Edits to an antibody Fv against a VRR-NUC domain-containing protein

The target is a VRR-NUC domain-containing protein, or one domain of it: MREKFIEKKLVSAVKKQGGLCPKFATPGFDGMPDRIILMPKGRIAFAELKAKGKKPRPLQLSRHRLLRNLGFKVYVIDDAMQIGGVLDDI

The starting Fv, with its heavy (HC) and light (LC) chains each numbered sequentially: VH: QVQLVQSGAEVKKPGSSVKVSCKASGGTFSDIAISWVRQAPGQGLEYLGWIIISNGATKYNEKFKGRVTITADKSTSTAYMELSSLRSEDTAVYYCARGVVAKGKLWSGKYWGQGTMVTVSS VL: DVVMTQSPLSLPVTLGQPASISCRSSQSLLDSNEMNWLYWFQQRPGQSPRRLIYKGSYRSSGVPDRFSGSGSGTDFTLKISRVEAEDVGVYYCMQGFKSLATFGQGTKLEIK

Modelled complex:
């Protein structure tokens, strides 16, 4: 399962629930999650997308810890089956 | 929005069976799991098992294996829990809950049914 | 089997004071993505369980910010910064690390 396929599924599922899922570009601050999930009523989370079975790089894990310590939700998604759980959580 | 509506309260004799239904409505994402949890009067929560509605895959608490059967009808988005050979200690409120099972992990707990009281007495 | 152990089992608290509930698991709930598969539920008298905290520290939508979850691996804490009358009920931790969940024994919170 390719990363781009999972990304497309996530974006579509977020739109169907009335949200936005733009790319999260951070020039000069490497390792941040690929996308931000913006849901109705001000709910937000970050999403790191991976091909099936692939794990975040050490810098990405460090960024995830930083974001979680600030109080933000961060998800790693490497299977389209996880998308329902992520959206239910948020 | 997701709702889980359970069947009504039941009074059963020892040795009989009970079948509780849980109808899921709302939500736009596939591959939901319905979990079953019970609570005896004055006691804690006890997990019975789950079913994935789309494909019928199940997992059971070994403590109840052989007496509990969880099924689903995906055309009506309804899960069922049947408990056989009832004993007085099976008297409890039975809850269903919506989740997702992926990669051996359970995403759970946001949406619960209202509970179904099952009383087993002679 | 993953055993979940809560402490204390009974928690009388004065209104407006903080409360803290401990949950310990018999094995680590931390996955390779550094997510903790630990949930906290509140059950008010006569009601279904309500999810307060998921993945160890994430607050569910609609849960007041006086509730917080912390901890990692095997040791987790639920804190209520200022207890209100509506917080009376039983609190449960639950693990989802294994696809078959298990619950702690419950902690009964009462106003003294």
């Amino acid at each position: 399962m390719r990363e781009k396929f999972i990304e497309k599924k996530l974006v579509s599922a977020v739109k169907k629930q009335g949200g936005l899922c733009p790319k999260f570009a951070t020039p000069g601050f490497d390792g941040m999650p690929d996308r931000i999930i913006l849901m109705p009523k001000g709910r937000i989370a970050f999403a790191e997308l991976k091909a099936k079975g692939k794990k975040p790089r050490p810098l990405q894990l460090s960024r995830h810890r930083l974001l979680r310590n600030l109080g933000f939700k961060v998800y790693v998604i490497d299977d389209a089956m996880q998308i329902g759980g992520v959206l239910d959580d948020i | 929005q997701v709702q889980l509506v359970q069947s009504g309260a039941e009074v059963k004799k020892p040795g009989s069976s009970v079948k509780v239904s849980c109808k899921a409505s709302g939500g736009t994402f596939s591959d939901i799991a319905i979990s079953w949890v019970r609570q005896a009067p004055g006691q804690g929560l006890e997990y019975l098992g789950w079913i994935i509605i789309s494909n019928g895959a199940t997992k059971y608490n070994e403590k109840f294996k052989g007496r509990v059967t969880i099924t689903a009808d995906k055309s009506t988005s309804t899960a069922y829990m049947e408990l056989s050979s009832l004993r007085s200690e099976d008297t409890a409120v039975y809850y269903c809950a919506r989740g997702v099972v992926a990669k051996g992990k359970l995403w759970s707990g946001k949406y619960w049914g209202q509970g179904t009281m099952v009383t087993v007495s002679s | 089997d993953v055993v979940m152990t809560q402490s204390p089992l009974s928690l009388p608290v004065t209104l407006g004071q903080p409360a803290s509930i401990s949950c310990r698991s018999s094995q680590s709930l931390l996955d390779s993505n550094e997510m903790n598969w630990l949930y906290w539920f509140q059950q008010r008298p006569g009601q279904s369980p309500r999810r307060l905290i998921y993945k160890g520290s994430y607050r569910s939508s609609g849960v007041p910010d006086r509730f917080s979850g912390s901890g990692s691996g095997t040791d987790f804490t639920l804190k209520i910064s200022r207890v209100e009358a509506e917080d009376v009920g039983v609190y449960y931790c639950m693990q989802g690390f294994k696809s078959l969940a298990t619950f702690g024994q419950g902690t009964k919170l009462e106003i003294k």

All structures and binding effects described here are computed, not measured.

LC E34R replaces a CDR-L1 glutamate that lies against target L61 and R65 and forms a salt bridge with R65. The variant's predicted affinity sinks far below that of the template (the best design so far, here the starting Fv). No reliable pose emerges. The likely cause is that a positive charge replaces the partner of target R65.

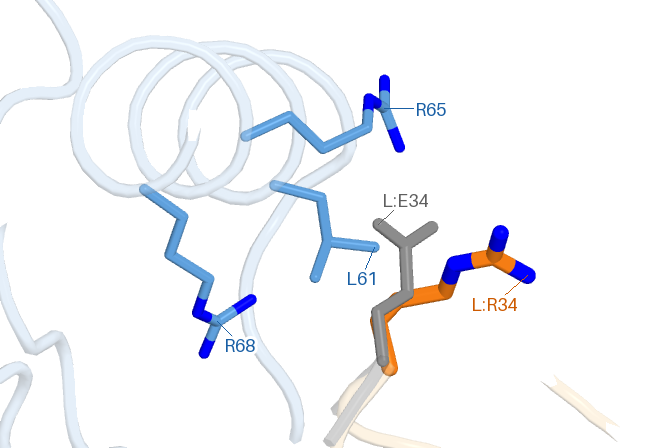
LC E34R laid onto the template's pose near target L61, R65 and R68, with the old side chain gray, the new one orange and target residues blue. Each close-up shows one of several predicted models, with close polar atoms joined by dashes; a bond that most other predictions lack is treated as absent in the text.

LC E34S puts a small, neutral residue in place of the same partner of target R65. When introduced into the template, it is predicted to impair binding severely. The Fv docks differently, and the serine makes no lasting contact. This suggests that losing the glutamate is costly even without a charge reversal.

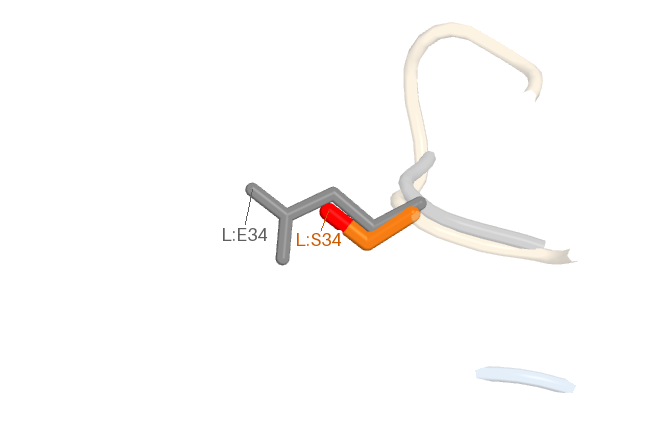
LC E34S, with the template laid onto the variant's pose.

LC E34T exchanges the glutamate beside target L61 and R65 for a branched alcohol. Compared with the template, the variant is expected to bind far more weakly. It cannot be placed on the target with confidence. Like serine, threonine probably lacks both the reach and the charge to hold target R65.

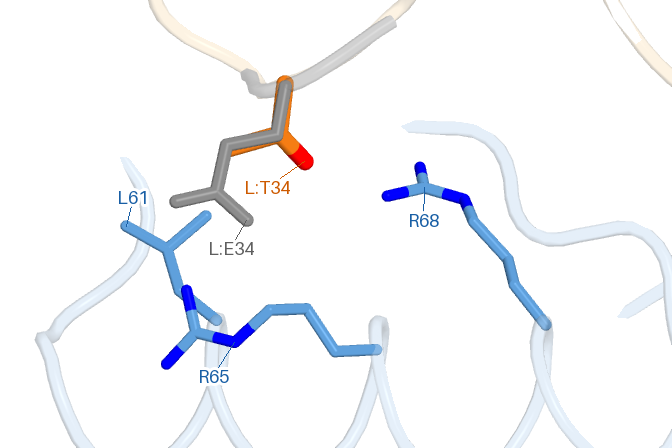
LC E34T laid onto the template's pose, with target L61, R65 and R68.

LC N33L changes the neighboring asparagine, which rests on target V76. The variant's modelled affinity falls below the template's. Leucine keeps that contact and adds target K55 and P56, while the LC R59 backbone gains a hydrogen bond to target K73. The added contacts do not explain the loss, though the site may prefer a small polar amide.

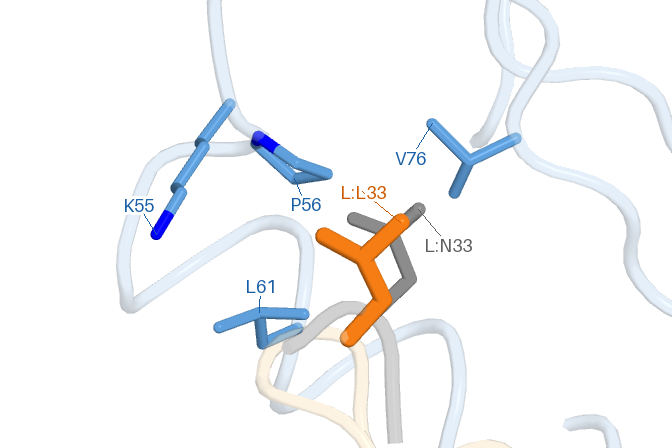
LC N33L with target K55, P56, L61 and V76.

HC A102T and LC Y54R come together. The CDR-H3 alanine touches target M81 and Q82, and the framework tyrosine hydrogen bonds to target K73, Y75 and the D89 backbone. The pair has essentially no predicted effect on binding and is not kept. Threonine retains the alanine's contacts. Arginine forms a salt bridge with target D89 and bonds to the backbone of D89 and I90, but sits near the positive K73. Elsewhere, backbone-mediated hydrogen bonds link LC E34 to target R68 and LC R51 to target D88. Gains and losses may cancel.

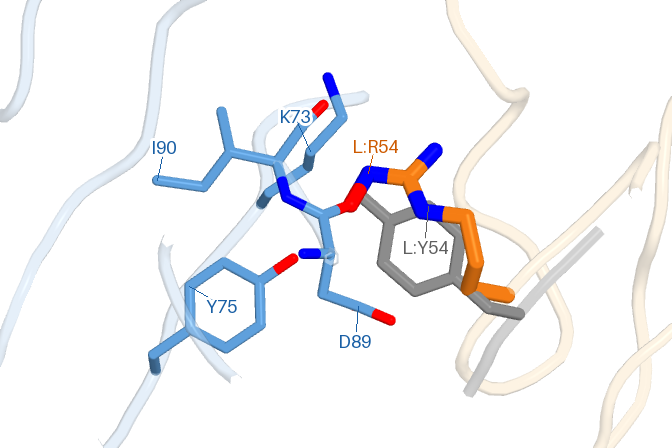
LC Y54R with target K73, Y75, D89 and I90.

HC K103V is paired with LC Y58F. The CDR-H3 lysine lies along target D78 and D79, with a salt bridge to D78. The CDR-L2 tyrosine rests on target K73 and Y75 and hydrogen bonds to R68 and the V74 backbone. Against the template, the variant is predicted to bind more weakly. Valine touches only target D79 and phenylalanine only R68, while LC N33 reaches target P56. The missing polar contacts are a plausible cause, but the two edits' shares cannot be separated.

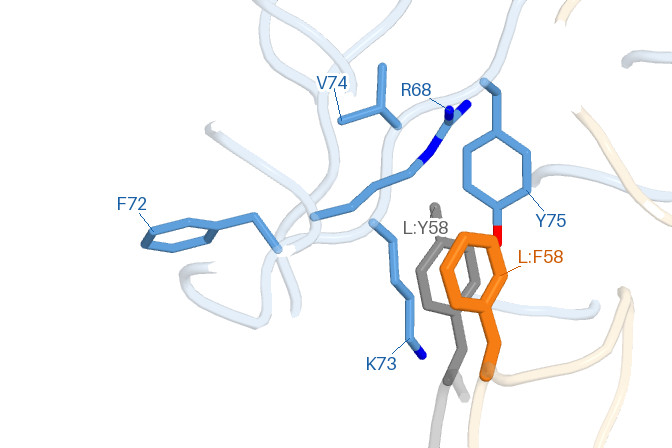
LC Y58F with target R68, F72, K73, V74 and Y75.

LC M35R alters a CDR-L1 methionine that only grazes target R68 and V74. The variant's computed affinity drops far below the template's. There is no dependable pose to read contacts from, but a long, positive side chain may be repelled by target R68.

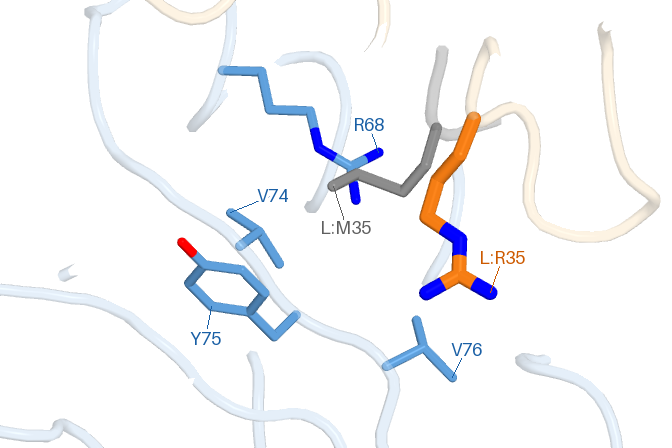
LC M35R with target R68, V74, Y75 and V76.

HC I52R replaces a CDR-H2 isoleucine that has no consistent contact with the target. In this Fv, the edit is predicted to improve binding, and the variant becomes the template. The arginine lies against target M81. No salt bridge appears, so its length may matter more than its charge.

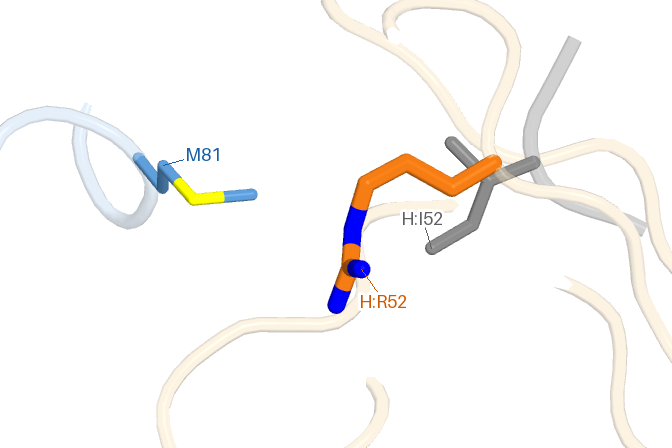
HC I52R with target M81.

LC N33I and LC S61T change the asparagine on target V76 and a CDR-L2 serine with no regular partner. Relative to the new template, the variant is expected to bind more weakly. Isoleucine touches target P56 and V76, threonine bonds to the target I90 backbone, and LC E34 loses contact with target L61. A branched residue may unsettle CDR-L1, although neither edit is tested alone.

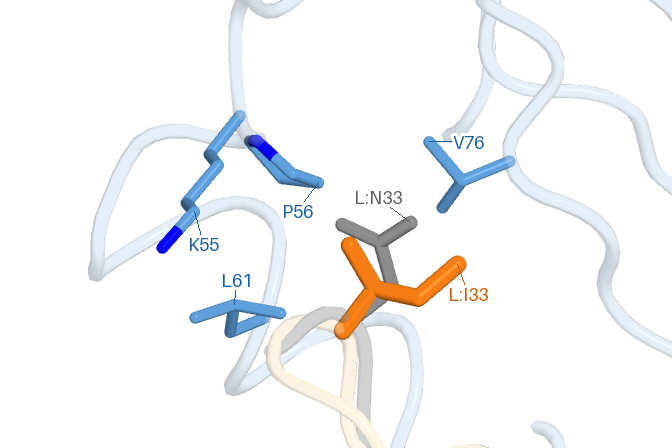
LC N33I with target K55, P56, L61 and V76.

LC N33E puts an acid in place of that asparagine on target V76. The variant's predicted affinity sinks below the template's. Glutamate touches target P56 and V76 but comes close to D78, and repulsion between the two acids probably contributes.

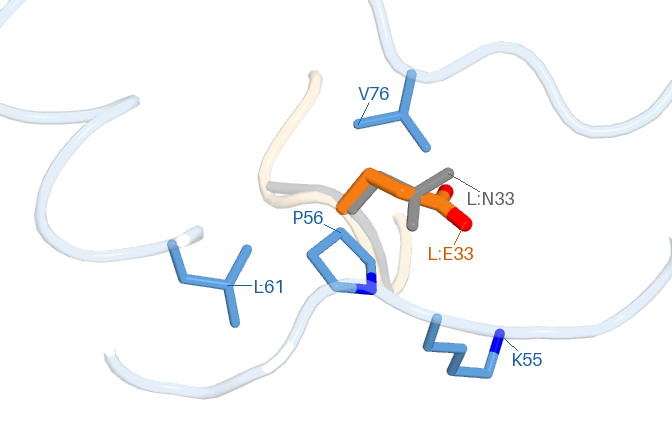
LC N33E with target K55, P56, L61 and V76.

HC A102S adds a hydroxyl to the alanine that sits against target M81 and Q82. Once introduced, it improves modelled binding and is carried forward with HC I52R. Serine hydrogen bonds to target D79 and Q82, which likely explains the gain. The earlier threonine showed no such bonds, so the smaller side chain may position its hydroxyl more easily.

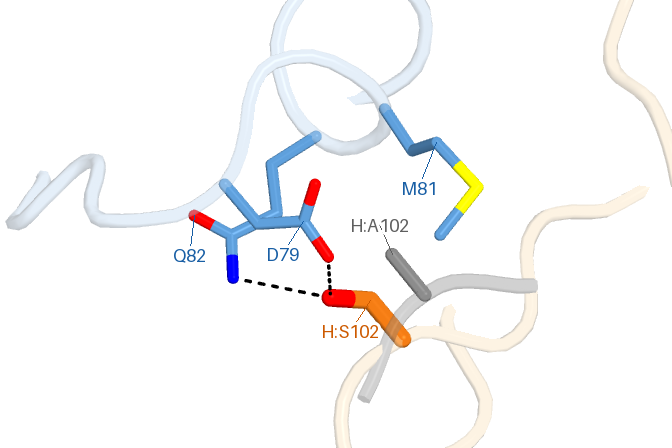
HC A102S with target D79, M81 and Q82.

LC Y54W enlarges the tyrosine that bonds to target K73, Y75 and the D89 backbone. Set against the template, the variant is predicted to bind more weakly. Tryptophan still leans on target Y75 and D89 but makes no hydrogen bonds to the target. Unlike the earlier arginine, it offers no polar contacts in exchange, which may account for the difference.

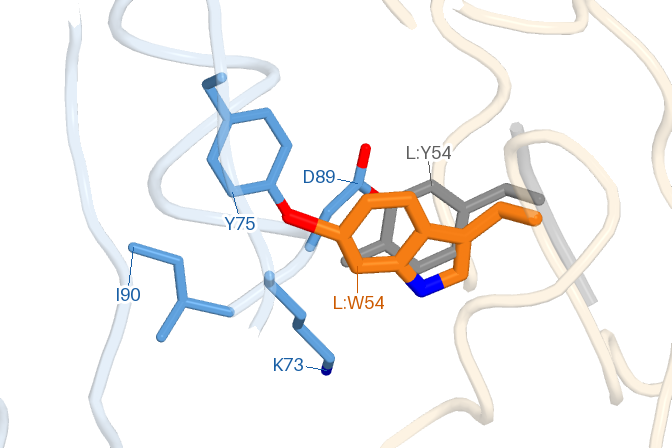
LC Y54W with target K73, Y75, D89 and I90.

LC Y58E removes the ring that covers target K73 and Y75 and the hydrogen bonds to R68 and V74. The variant's expected affinity falls below the template's. Glutamate merely brushes target R68 and K73, forming no salt bridge despite their opposite charge. LC Y54 loses its packing against target Y75, and LC R59 its bond to target K73. New contacts from HC K103 to the target D78 backbone and from LC N33 to target P56 apparently do not make up for the looser fit.

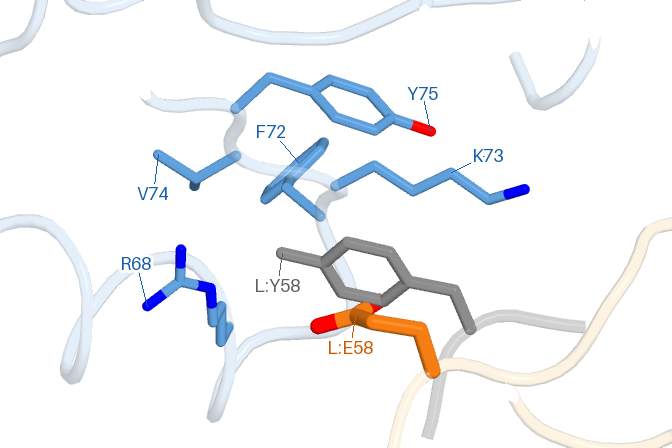
LC Y58E with target R68, F72, K73, V74 and Y75.

HC R52F and LC E34W introduce two aromatic residues. In this template the arginine just skims target M81, while the glutamate touches target L61, pairs with R65 and bonds through its backbone to R68. Together the edits are predicted to impair binding severely. No trustworthy pose results. Judging by the single LC E34 edits, losing the glutamate could be enough, which leaves the effect of HC R52F unknown.

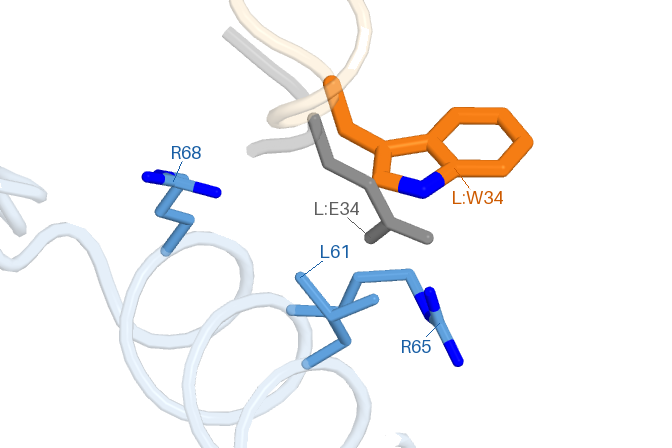
LC E34W with target L61, R65 and R68.

LC Y58T puts a short, neutral residue in place of the tyrosine spanning target R68 and K73 to Y75. Variant and template are computed to bind about the same, so the template stays. Threonine rests on target K73. LC Y54 loses its bonds to target K73 and D89, and LC R59 its bond to K73, while HC K103, LC N33 and LC M35 gain contacts with target D78, P56 and R68 respectively. These shifts may balance, and the ring itself appears dispensable.

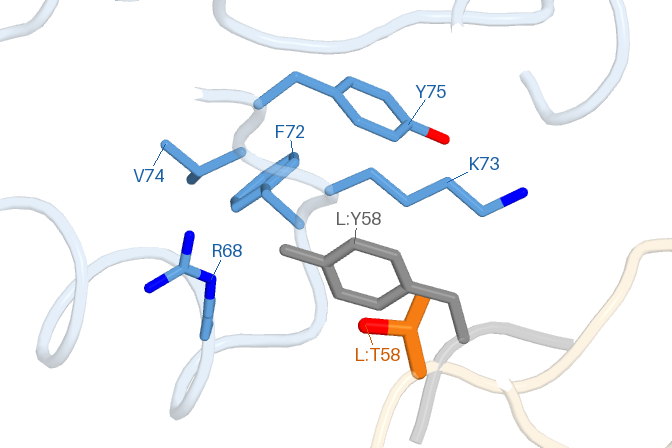
LC Y58T with target R68, F72, K73, V74 and Y75.

HC Y111D and LC M35Q change a CDR-H3 tyrosine lying on target D88 and the methionine at the fringe of target R68 and V74. The variant's predicted affinity rises above the template's, and both edits are carried forward. Glutamine settles against target V76 and hydrogen bonds to its backbone, and LC N33 picks up target P56. The aspartate sits near the like-charged target D88. Chemistry makes the new backbone bond a plausible contributor, but the gain can be assigned only to the pair.

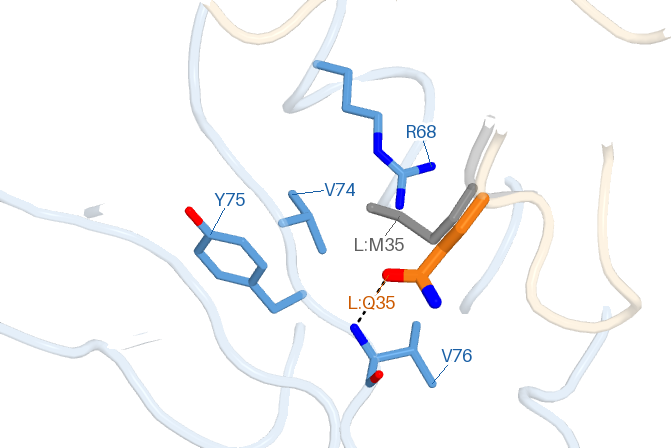
LC M35Q with target R68, V74, Y75 and V76.

HC F29Y and HC V100Y replace a CDR-H1 phenylalanine on target G84, L87 and D88 and a CDR-H3 valine on target M81. Introduced into the template, they leave predicted binding about unchanged and are not kept. HC Y29 covers target A13, I83, G84 and L87. HC Y100 lies over target G84, G85 and D88 and hydrogen bonds to D88, against which HC K110 now also rests. LC Y58 loses its packing against target R68. The larger residues seem to rearrange contacts without a net benefit.

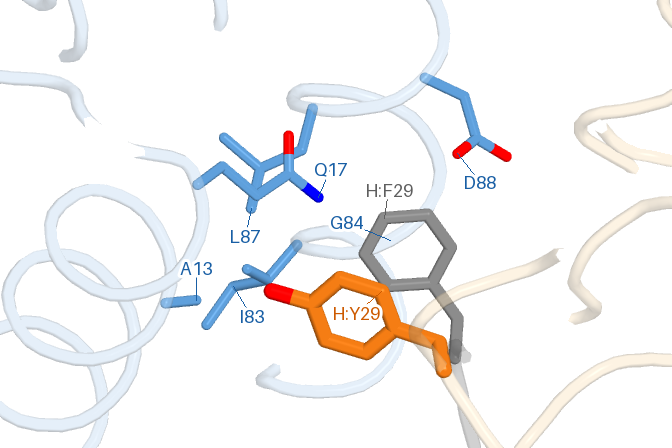
HC F29Y with target A13, Q17, I83, G84, L87 and D88.

HC K103G removes the side chain that runs along target D78 and D79 and forms a salt bridge with D78. Compared with the template, the variant is expected to bind more weakly. Glycine has no stable contact. LC N33 loses a hydrogen bond to target D78 and LC Y58 its contact with target Y75, although the LC E34 backbone gains a bond to target R68. The lost salt bridge is a likely cause, consistent with the variant carrying HC K103V, and a more flexible loop may add to it.

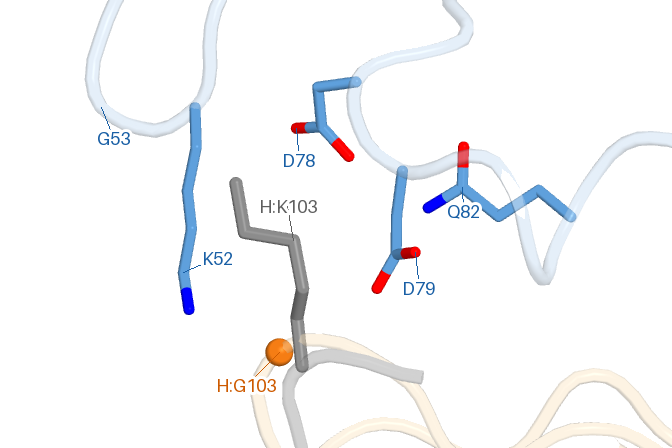
HC K103G with target K52, G53, D78, D79 and Q82.

The best design carries HC I52R, HC A102S, HC Y111D and LC M35Q. It is predicted to bind far better than the starting Fv, and its interface is modelled with confidence.

Its sequence: VH: QVQLVQSGAEVKKPGSSVKVSCKASGGTFSDIAISWVRQAPGQGLEYLGWIRISNGATKYNEKFKGRVTITADKSTSTAYMELSSLRSEDTAVYYCARGVVSKGKLWSGKDWGQGTMVTVSS VL: DVVMTQSPLSLPVTLGQPASISCRSSQSLLDSNEQNWLYWFQQRPGQSPRRLIYKGSYRSSGVPDRFSGSGSGTDFTLKISRVEAEDVGVYYCMQGFKSLATFGQGTKLEIK

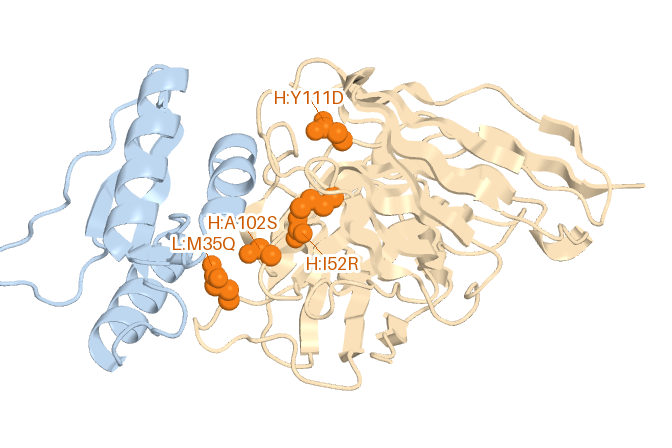
The whole final complex, with the target pale blue, the binder pale orange and the side chains that differ from the start as orange spheres.

The predictions favor a binder that matches the target's charges, above all with glutamate at LC 34 for target R65, and also with lysine at HC 103 for target D78. They favor neutral hydrogen bonding residues nearby: serine at HC 102 for target D79 and Q82, asparagine at LC 33 beside target V76 and D78, and glutamine at LC 35 for the V76 backbone, the last tested only together with HC Y111D. Arginine at HC 52 reaches target M81, and tyrosine at LC 54 links target K73, Y75 and D89. LC 58 accepts tyrosine or threonine, and HC 29 and HC 100 jointly tolerate tyrosine. HC R98 pairs with target D88, LC R51 pairs with target D89, and HC W107 covers target Y75, G85 and V86, though no edit tests these three.

The predictions disfavor replacing LC E34, placing arginine at LC 35 and removing the HC K103 side chain. They also weigh against aliphatic residues or glutamate at LC 33, tryptophan at LC 54 and glutamate at LC 58. Extra contacts or a nearby opposite charge do not by themselves ensure better predicted binding.